User: The target is small ribosomal subunit protein uS10 from Brachyspira pilosicoli.

Target sequence: MKEQKIRVKLKAFDIELIDQSAQSIVASVKKTGARVSGPIPLPTSIRKVTVIRSPHVNIKSREQFEMRVYKRLIDIFDVTPQTTESLKKLALPAGVDVQLK

Starting nanobody, numbered sequentially: QVQLQESGGGLVQPGGSLRLSCAASGDVSSINSMGWYRQSPGKQRELVATILSNGETYHVYSVKGRFTISRENAKNAWYLQMNSLKPEDTGVYYCHARTWLTRQSWGQGTQVTVSS

Here is the predicted structure of the unmutated complex.
């Protein structure tokens, strides 16, 4: 049987926003009869940002910040036109990056 | 297609207040959420606050209790009330709209400077 599938990848710096957004996506598509796998946490990316506060290079004058990029993967199966329409109208907060594949 | 125009930035003393405005035009009925981001020198653009079309709001921890995002229904306008401003709040503030799950629009930015 041929399956119609949408893969949703979420990225955010805020874990509460990404998990709330993942739950919203799952709830929205389930109302249309689609099957859902996930949300699956993907490996968190760590980004280090160095800020130099002095024009002279000095290791003690450098500051480093750690930014974590959280990721979730959701696979949606048995997609119908109603599923696609529901996703288009879904309200998600700013701060969550959404990719559909 | 949604176009966004920010206003209300400026220079303010620590402890002061500013109110940023974002006016939306074009296909404004398609807006599902709005947000304010800021970019400080040397840093990446970061979320400050967001409001969904159902009225739910979220504010990042560093501004919670000091900043309030809101909407004025009749004007297709969104606001960021910024109170108790600190020098670390300095940056360019951008208005952001999401119209579809993956579609976004950005304003041009307005400068906020908190300095004694």
């Amino acid at each position: 049987m041929k399956e119609q599938k949408i893969r949703v990848k979420l990225k955010a710096f805020d874990i509460e926003l990404i998990d709330q957004s993942a739950q919203s996506i799952v709830a929205s598509v389930k109302k249309t009869g689609a099957r859902v796998s996930g949300p699956i946490p993907l490996p968190t990316s760590i980004r280090k940002v160095t800020v130099i506060r002095s024009p002279h290079v000095n290791i003690k004058s450098r500051e480093q910040f750690e930014m974590r990029v959280y990721k979730r993967l959701i696979d949606i199966f048995d997609v119908t036109p109603q599923t696609t329409e529901s996703l288009k109208k879904l309200a998600l907060p700013a701060g969550v990056d959404v990719q559909l594949k | 297609q949604v176009q966004l125009q920010e206003s209300g930035g400026g220079l303010v003393q620590p402890g002061g207040s500013l109110r940023l405005s974002c006016a939306a035009s074009g296909d404004v009925s398609s807006i599902n959420s709005m947000g304010w981001y800021r970019q400080s020198p040397g840093k990446q653009r970061e979320l400050v606050a967001t409001i969904l079309s159902n009225g739910e709001t979220y504010h990042v921890y560093s501004v919670k209790g000091r900043f309030t995002i809101s909407r004025e229904n009749a004007k297709n306008a969104w606001y960021l009330q910024m109170n108790s401003l600190k020098p670390e709040d300095t940056g360019v503030y951008y208005c952001h709209a999401r119209t579809w799950l993956t579609r976004q629009s950005w304003g041009q930015g307005t400068q906020v400077t908190v300095s004694s």

Reply: All structures and binding effects here are computed predictions, not experimental measurements.

User: What does L52Y/T99M do to the nanobody?

Reply: It is predicted to weaken binding sharply, leaving no reliable pose. L52 in CDR2 rests against target L92 and P93, while T99 in CDR3 only grazes target K88. Tyrosine may be too bulky at 52, but neither swap is tested alone.

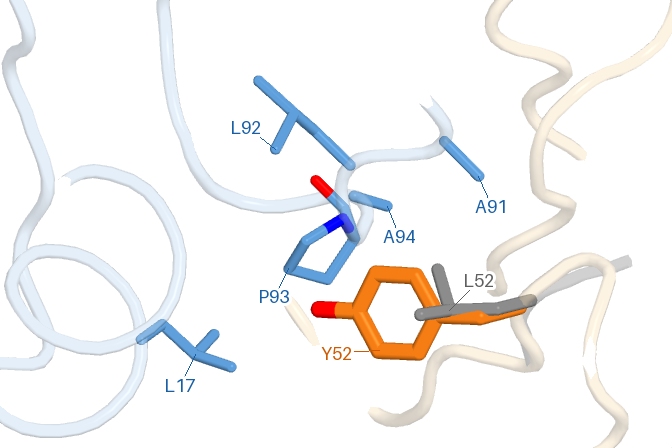
L52Y near target L92 and P93, overlaid on the earlier pose, with the old side chain gray, the new orange and target residues blue. Here and below, any dashes link polar atoms that lie close in one sampled model; the description keeps to bonds found in a majority of the models.

User: And Y58L?

Reply: Computed binding drops steeply. Y58 in CDR2 hydrogen-bonds to target D14 and lies against L17. Leucine cannot donate that bond, which may explain why no dependable pose emerges.

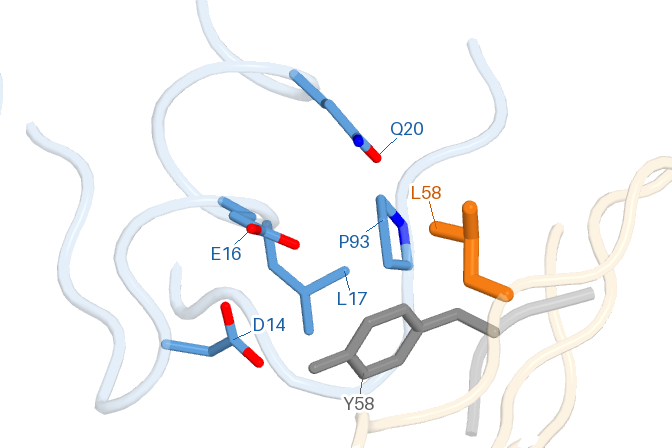
Y58L with target D14, E16 and L17.

User: What about L52D/Y58N?

Reply: Computed binding falls heavily, and placement becomes uncertain. Aspartate would put a charge against nonpolar target L92 and P93, and asparagine may be too short to reach target D14. Either could be responsible.

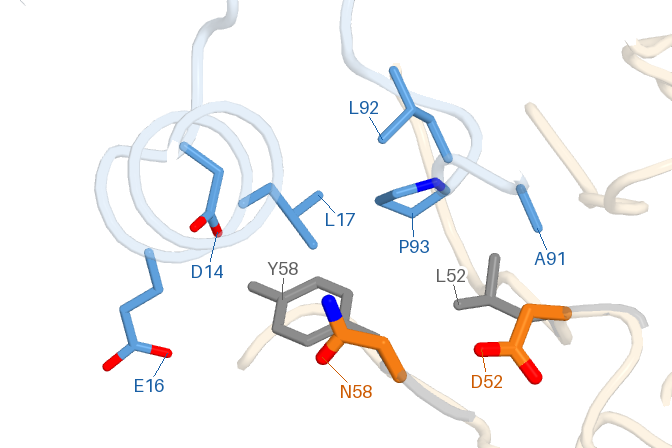
L52D/Y58N overlaid on the earlier pose, near target D14, L17, L92 and P93.

User: How does S33T/L101G fare?

Reply: This variant is predicted to weaken binding greatly and has no convincing pose. S33 in CDR1 hydrogen-bonds to the target's L92 backbone, and L101 in CDR3 nestles among target L87, L92, V98 and L100. Threonine keeps a hydroxyl whereas glycine removes the whole side chain, so L101G is the likelier cause.

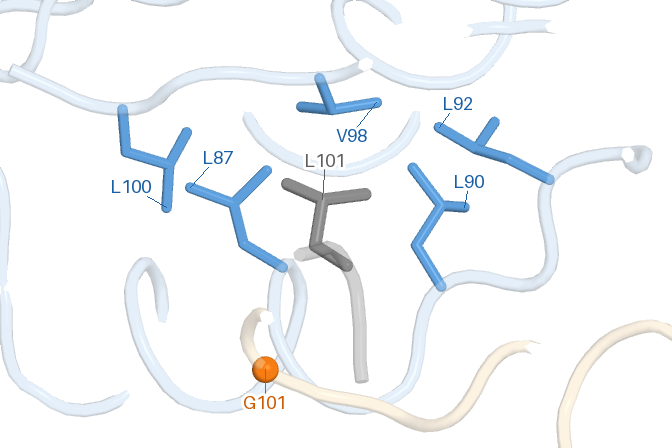
L101G overlaid on the earlier pose, with target L87, L92, V98 and L100.

User: What happens with R98D/T102V, both in CDR3?

Reply: Computed binding goes far down, with no settled pose. R98 hydrogen-bonds to the target backbone at P93 and V96, which short, acidic aspartate is unlikely to manage. Valine resembles T102 in shape and might still fit against target V98 and L100, though its effect is not isolated.

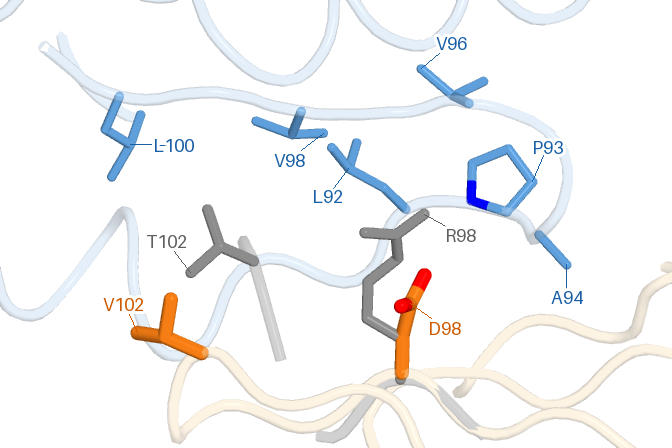
R98D/T102V overlaid on the earlier pose, near target P93, V96, V98 and L100.

User: And T50Y/L52S in CDR2?

Reply: The pair is predicted to weaken binding, and its pose is unreliable. T50 sits against target P93 and A94 and hydrogen-bonds to the A94 backbone. Tyrosine may crowd that spot, while serine offers target L92 and P93 less nonpolar surface than leucine.

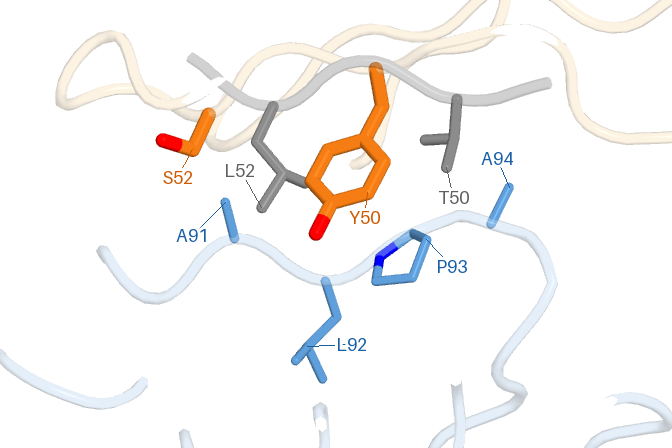
T50Y/L52S with target L92, P93 and A94.

User: What does M34V/Y58H give?

Reply: Computed binding goes up, and this becomes the working design. Like tyrosine, H58 offers a ring and a donor, keeping the hydrogen bond to target D14 and the contact with L17. Position 34 in CDR1 has no lasting target contact before or after. The contacts do not explain the gain or show which swap supplies it.

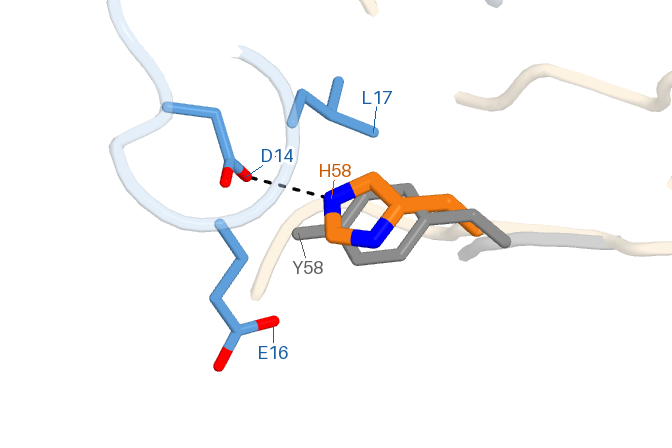
Y58H with target D14, E16 and L17.

User: What if G35L/H96V is added?

Reply: Computed binding declines drastically, and no clear pose remains. G35 in CDR1 brushes target A94, and H96 in CDR3 rests against it. Leucine may overfill this space, or valine may fail to replace the ring's contact.

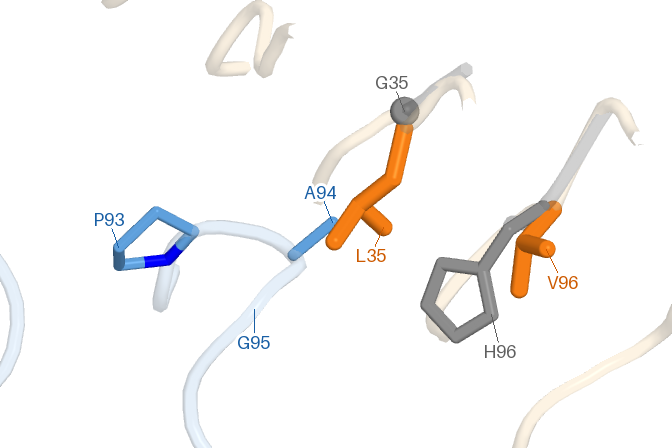
G35L/H96V overlaid on the earlier pose, beside target P93, A94 and G95.

User: How about T50P?

Reply: This swap alone is predicted to weaken binding severely, without a trustworthy pose. Proline lacks threonine's hydroxyl, the likely partner for the target's A94 backbone, and may also distort the nanobody's strand.

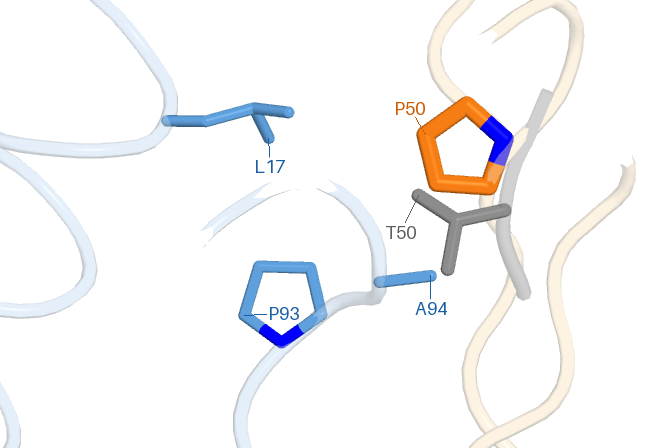
T50P overlaid on the earlier pose, near target P93 and A94.

User: And N32P/E56Y?

Reply: Computed binding goes down. In CDR1, P32 still touches target A91 but loses asparagine's hydrogen bond to the L90 backbone. In CDR2, Y56 gains a contact with target Q20, where glutamate had no stable partner. Elsewhere, framework Q44 loses its hydrogen bond and packing with target R47, and T102 parts from target V98, suggesting that the nanobody shifts.

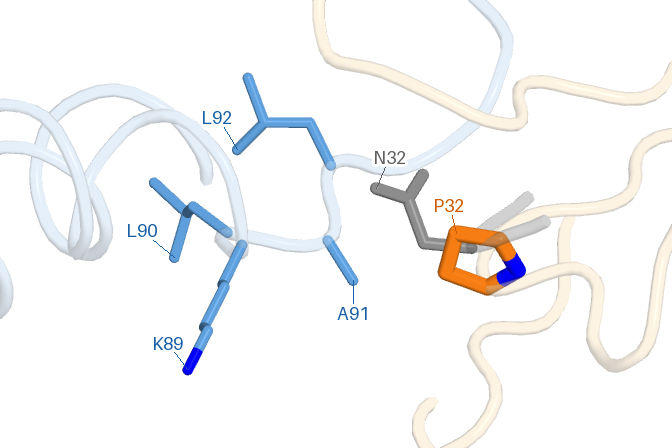
N32P with target K89, L90 and A91.

User: What does T99Q do?

Reply: Computed binding is essentially unchanged, so the working design keeps T99. Threonine only skims target K88, and glutamine finds no consistent partner, suggesting that this side chain contributes little.

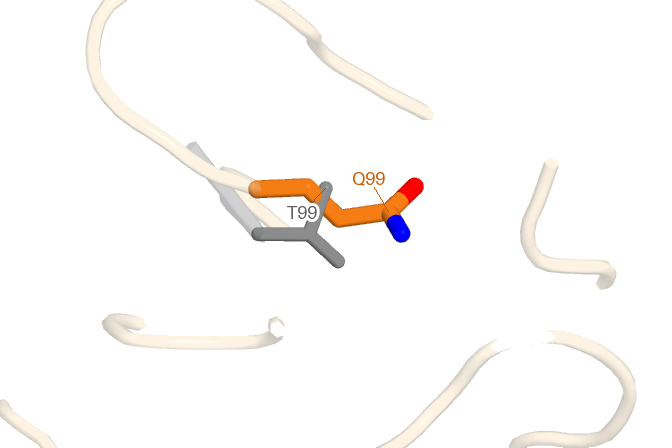
T99Q, with no target residue close enough to draw.

User: And W100G in CDR3?

Reply: It is predicted to strengthen binding and joins the working design. Tryptophan's contact with target K88 disappears and glycine makes no stable replacement, but the nanobody's S33 now presses against target P93. Shedding the bulky ring may let the loops settle more closely.

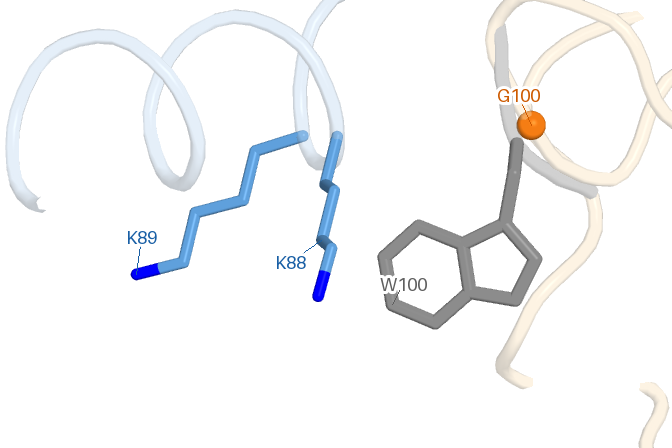
W100G with target K88 and K89.

User: What comes of N32L/Q104S?

Reply: Computed binding rises, and both swaps are carried forward. L32 gives up the hydrogen bond to the target's L90 backbone but touches K89 as well as A91, plausibly using lysine's nonpolar stem. That bond therefore seems dispensable, and its loss alone is unlikely to explain the N32P variant. Position 104 in CDR3 has no persistent target contact either way, though it may share the credit.

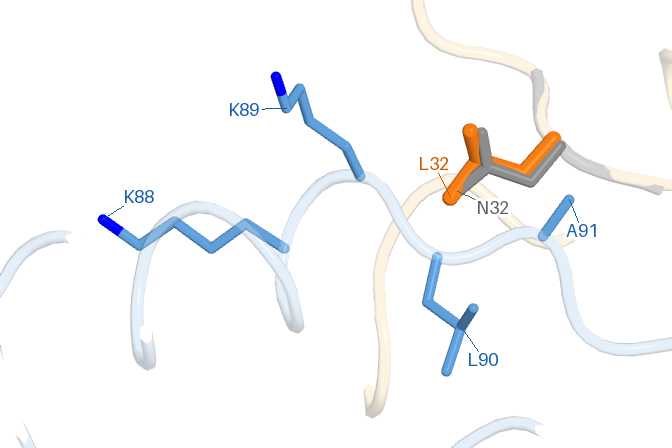
N32L with target K89, L90 and A91.

User: How does G35D/S53L compare?

Reply: It is predicted to weaken binding substantially, leaving the pose unresolved. G35 lightly touches target A94, as S53 in CDR2 does target A91. Both replacements are larger, and aspartate may bury a charge, so these light contacts could mark tight spaces.

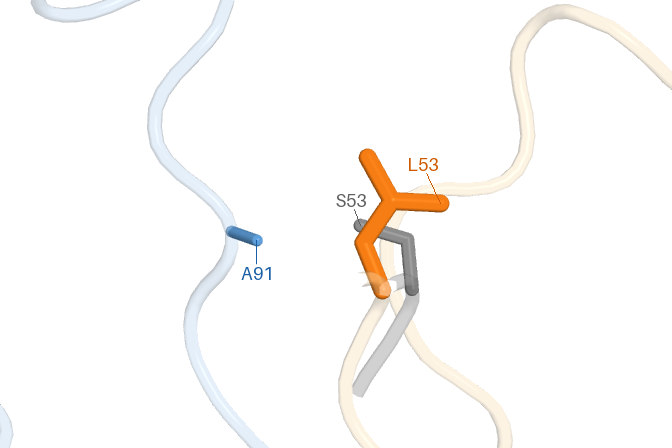
S53L overlaid on the earlier pose, beside target A91.

User: And S53H/R98Q?

Reply: Computed binding plunges, with no credible pose. In the working design, R98 hydrogen-bonds to the target backbone at L92, P93 and V96 and also leans on L92. Glutamine is shorter and has fewer donors, while histidine at 53 may crowd target A91.

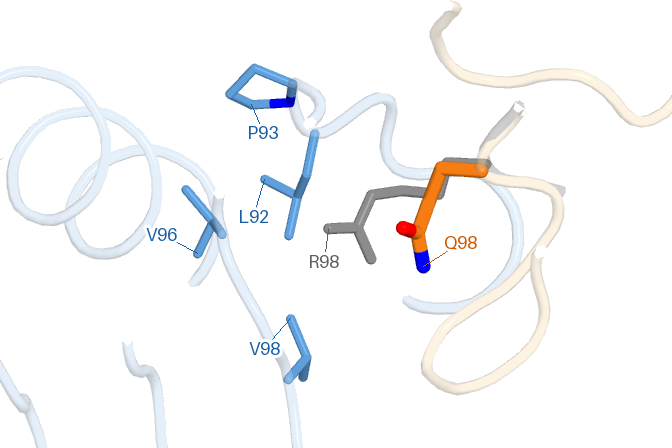
R98Q overlaid on the earlier pose, with target L92, P93 and V96.

User: What about T50Y by itself?

Reply: Computed binding goes down by a wide margin, and the pose is undetermined. The large ring probably cannot reproduce threonine's close fit and hydrogen bond at target P93 and A94. Why the earlier pairing with L52S costs less is unclear, though it starts from a different design.

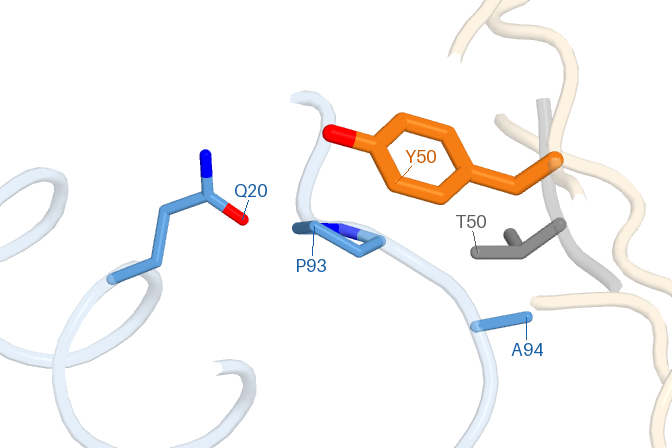
T50Y with target Q20, P93 and A94.

User: And T50N/R98Y?

Reply: The variant is predicted to weaken binding markedly and finds no secure pose. Asparagine is polar but shaped differently from threonine, and tyrosine cannot match arginine's several donors. Together they probably disrupt hydrogen bonding along the target backbone from L92 to V96.

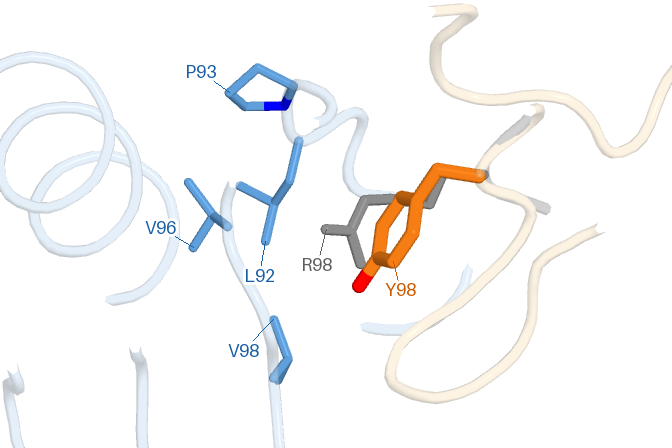
R98Y overlaid on the earlier pose, with target L92, P93 and V96.

User: Which design comes out best?

Reply: The one carrying N32L/M34V/Y58H/W100G/Q104S. Its computed binding is far stronger than the starting nanobody's, and its modelled interface is moderately confident.

Final sequence: QVQLQESGGGLVQPGGSLRLSCAASGDVSSILSVGWYRQSPGKQRELVATILSNGETHHVYSVKGRFTISRENAKNAWYLQMNSLKPEDTGVYYCHARTGLTRSSWGQGTQVTVSS

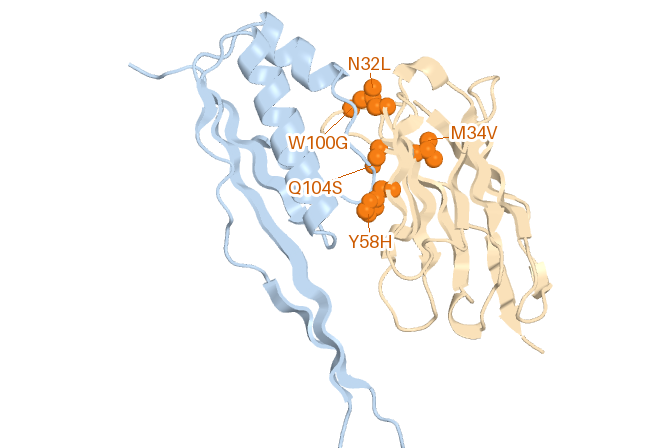
The final complex, with the target pale blue, the nanobody pale orange and side chains that differ from the start as orange spheres.

User: What does this target want from a binder?

Reply: The predictions favor gripping the target's L92 to V96 loop through backbone hydrogen bonds and close packing. The nanobody supplies a long donor at R98, small hydroxyl side chains at S33 and T50, and nonpolar surface at L52. H96 and framework Y37 and L47 surround target A94, with Y37 also bonding to the G95 backbone. L101 covers the hydrophobic patch of target L87, L92, V98 and L100, assisted by T102.

Around this core, the predictions favor a ring with a donor at 58 for target D14 and L17, leucine at 32 beside target K89 and A91, and glycine over tryptophan at 100. Framework Q44 adds a hydrogen bond to target R47.

They disfavor tyrosine or proline at 50 and leucine at 58. On the less certain evidence of paired swaps, they also argue against replacing L52, R98 or L101, or enlarging G35 or S53.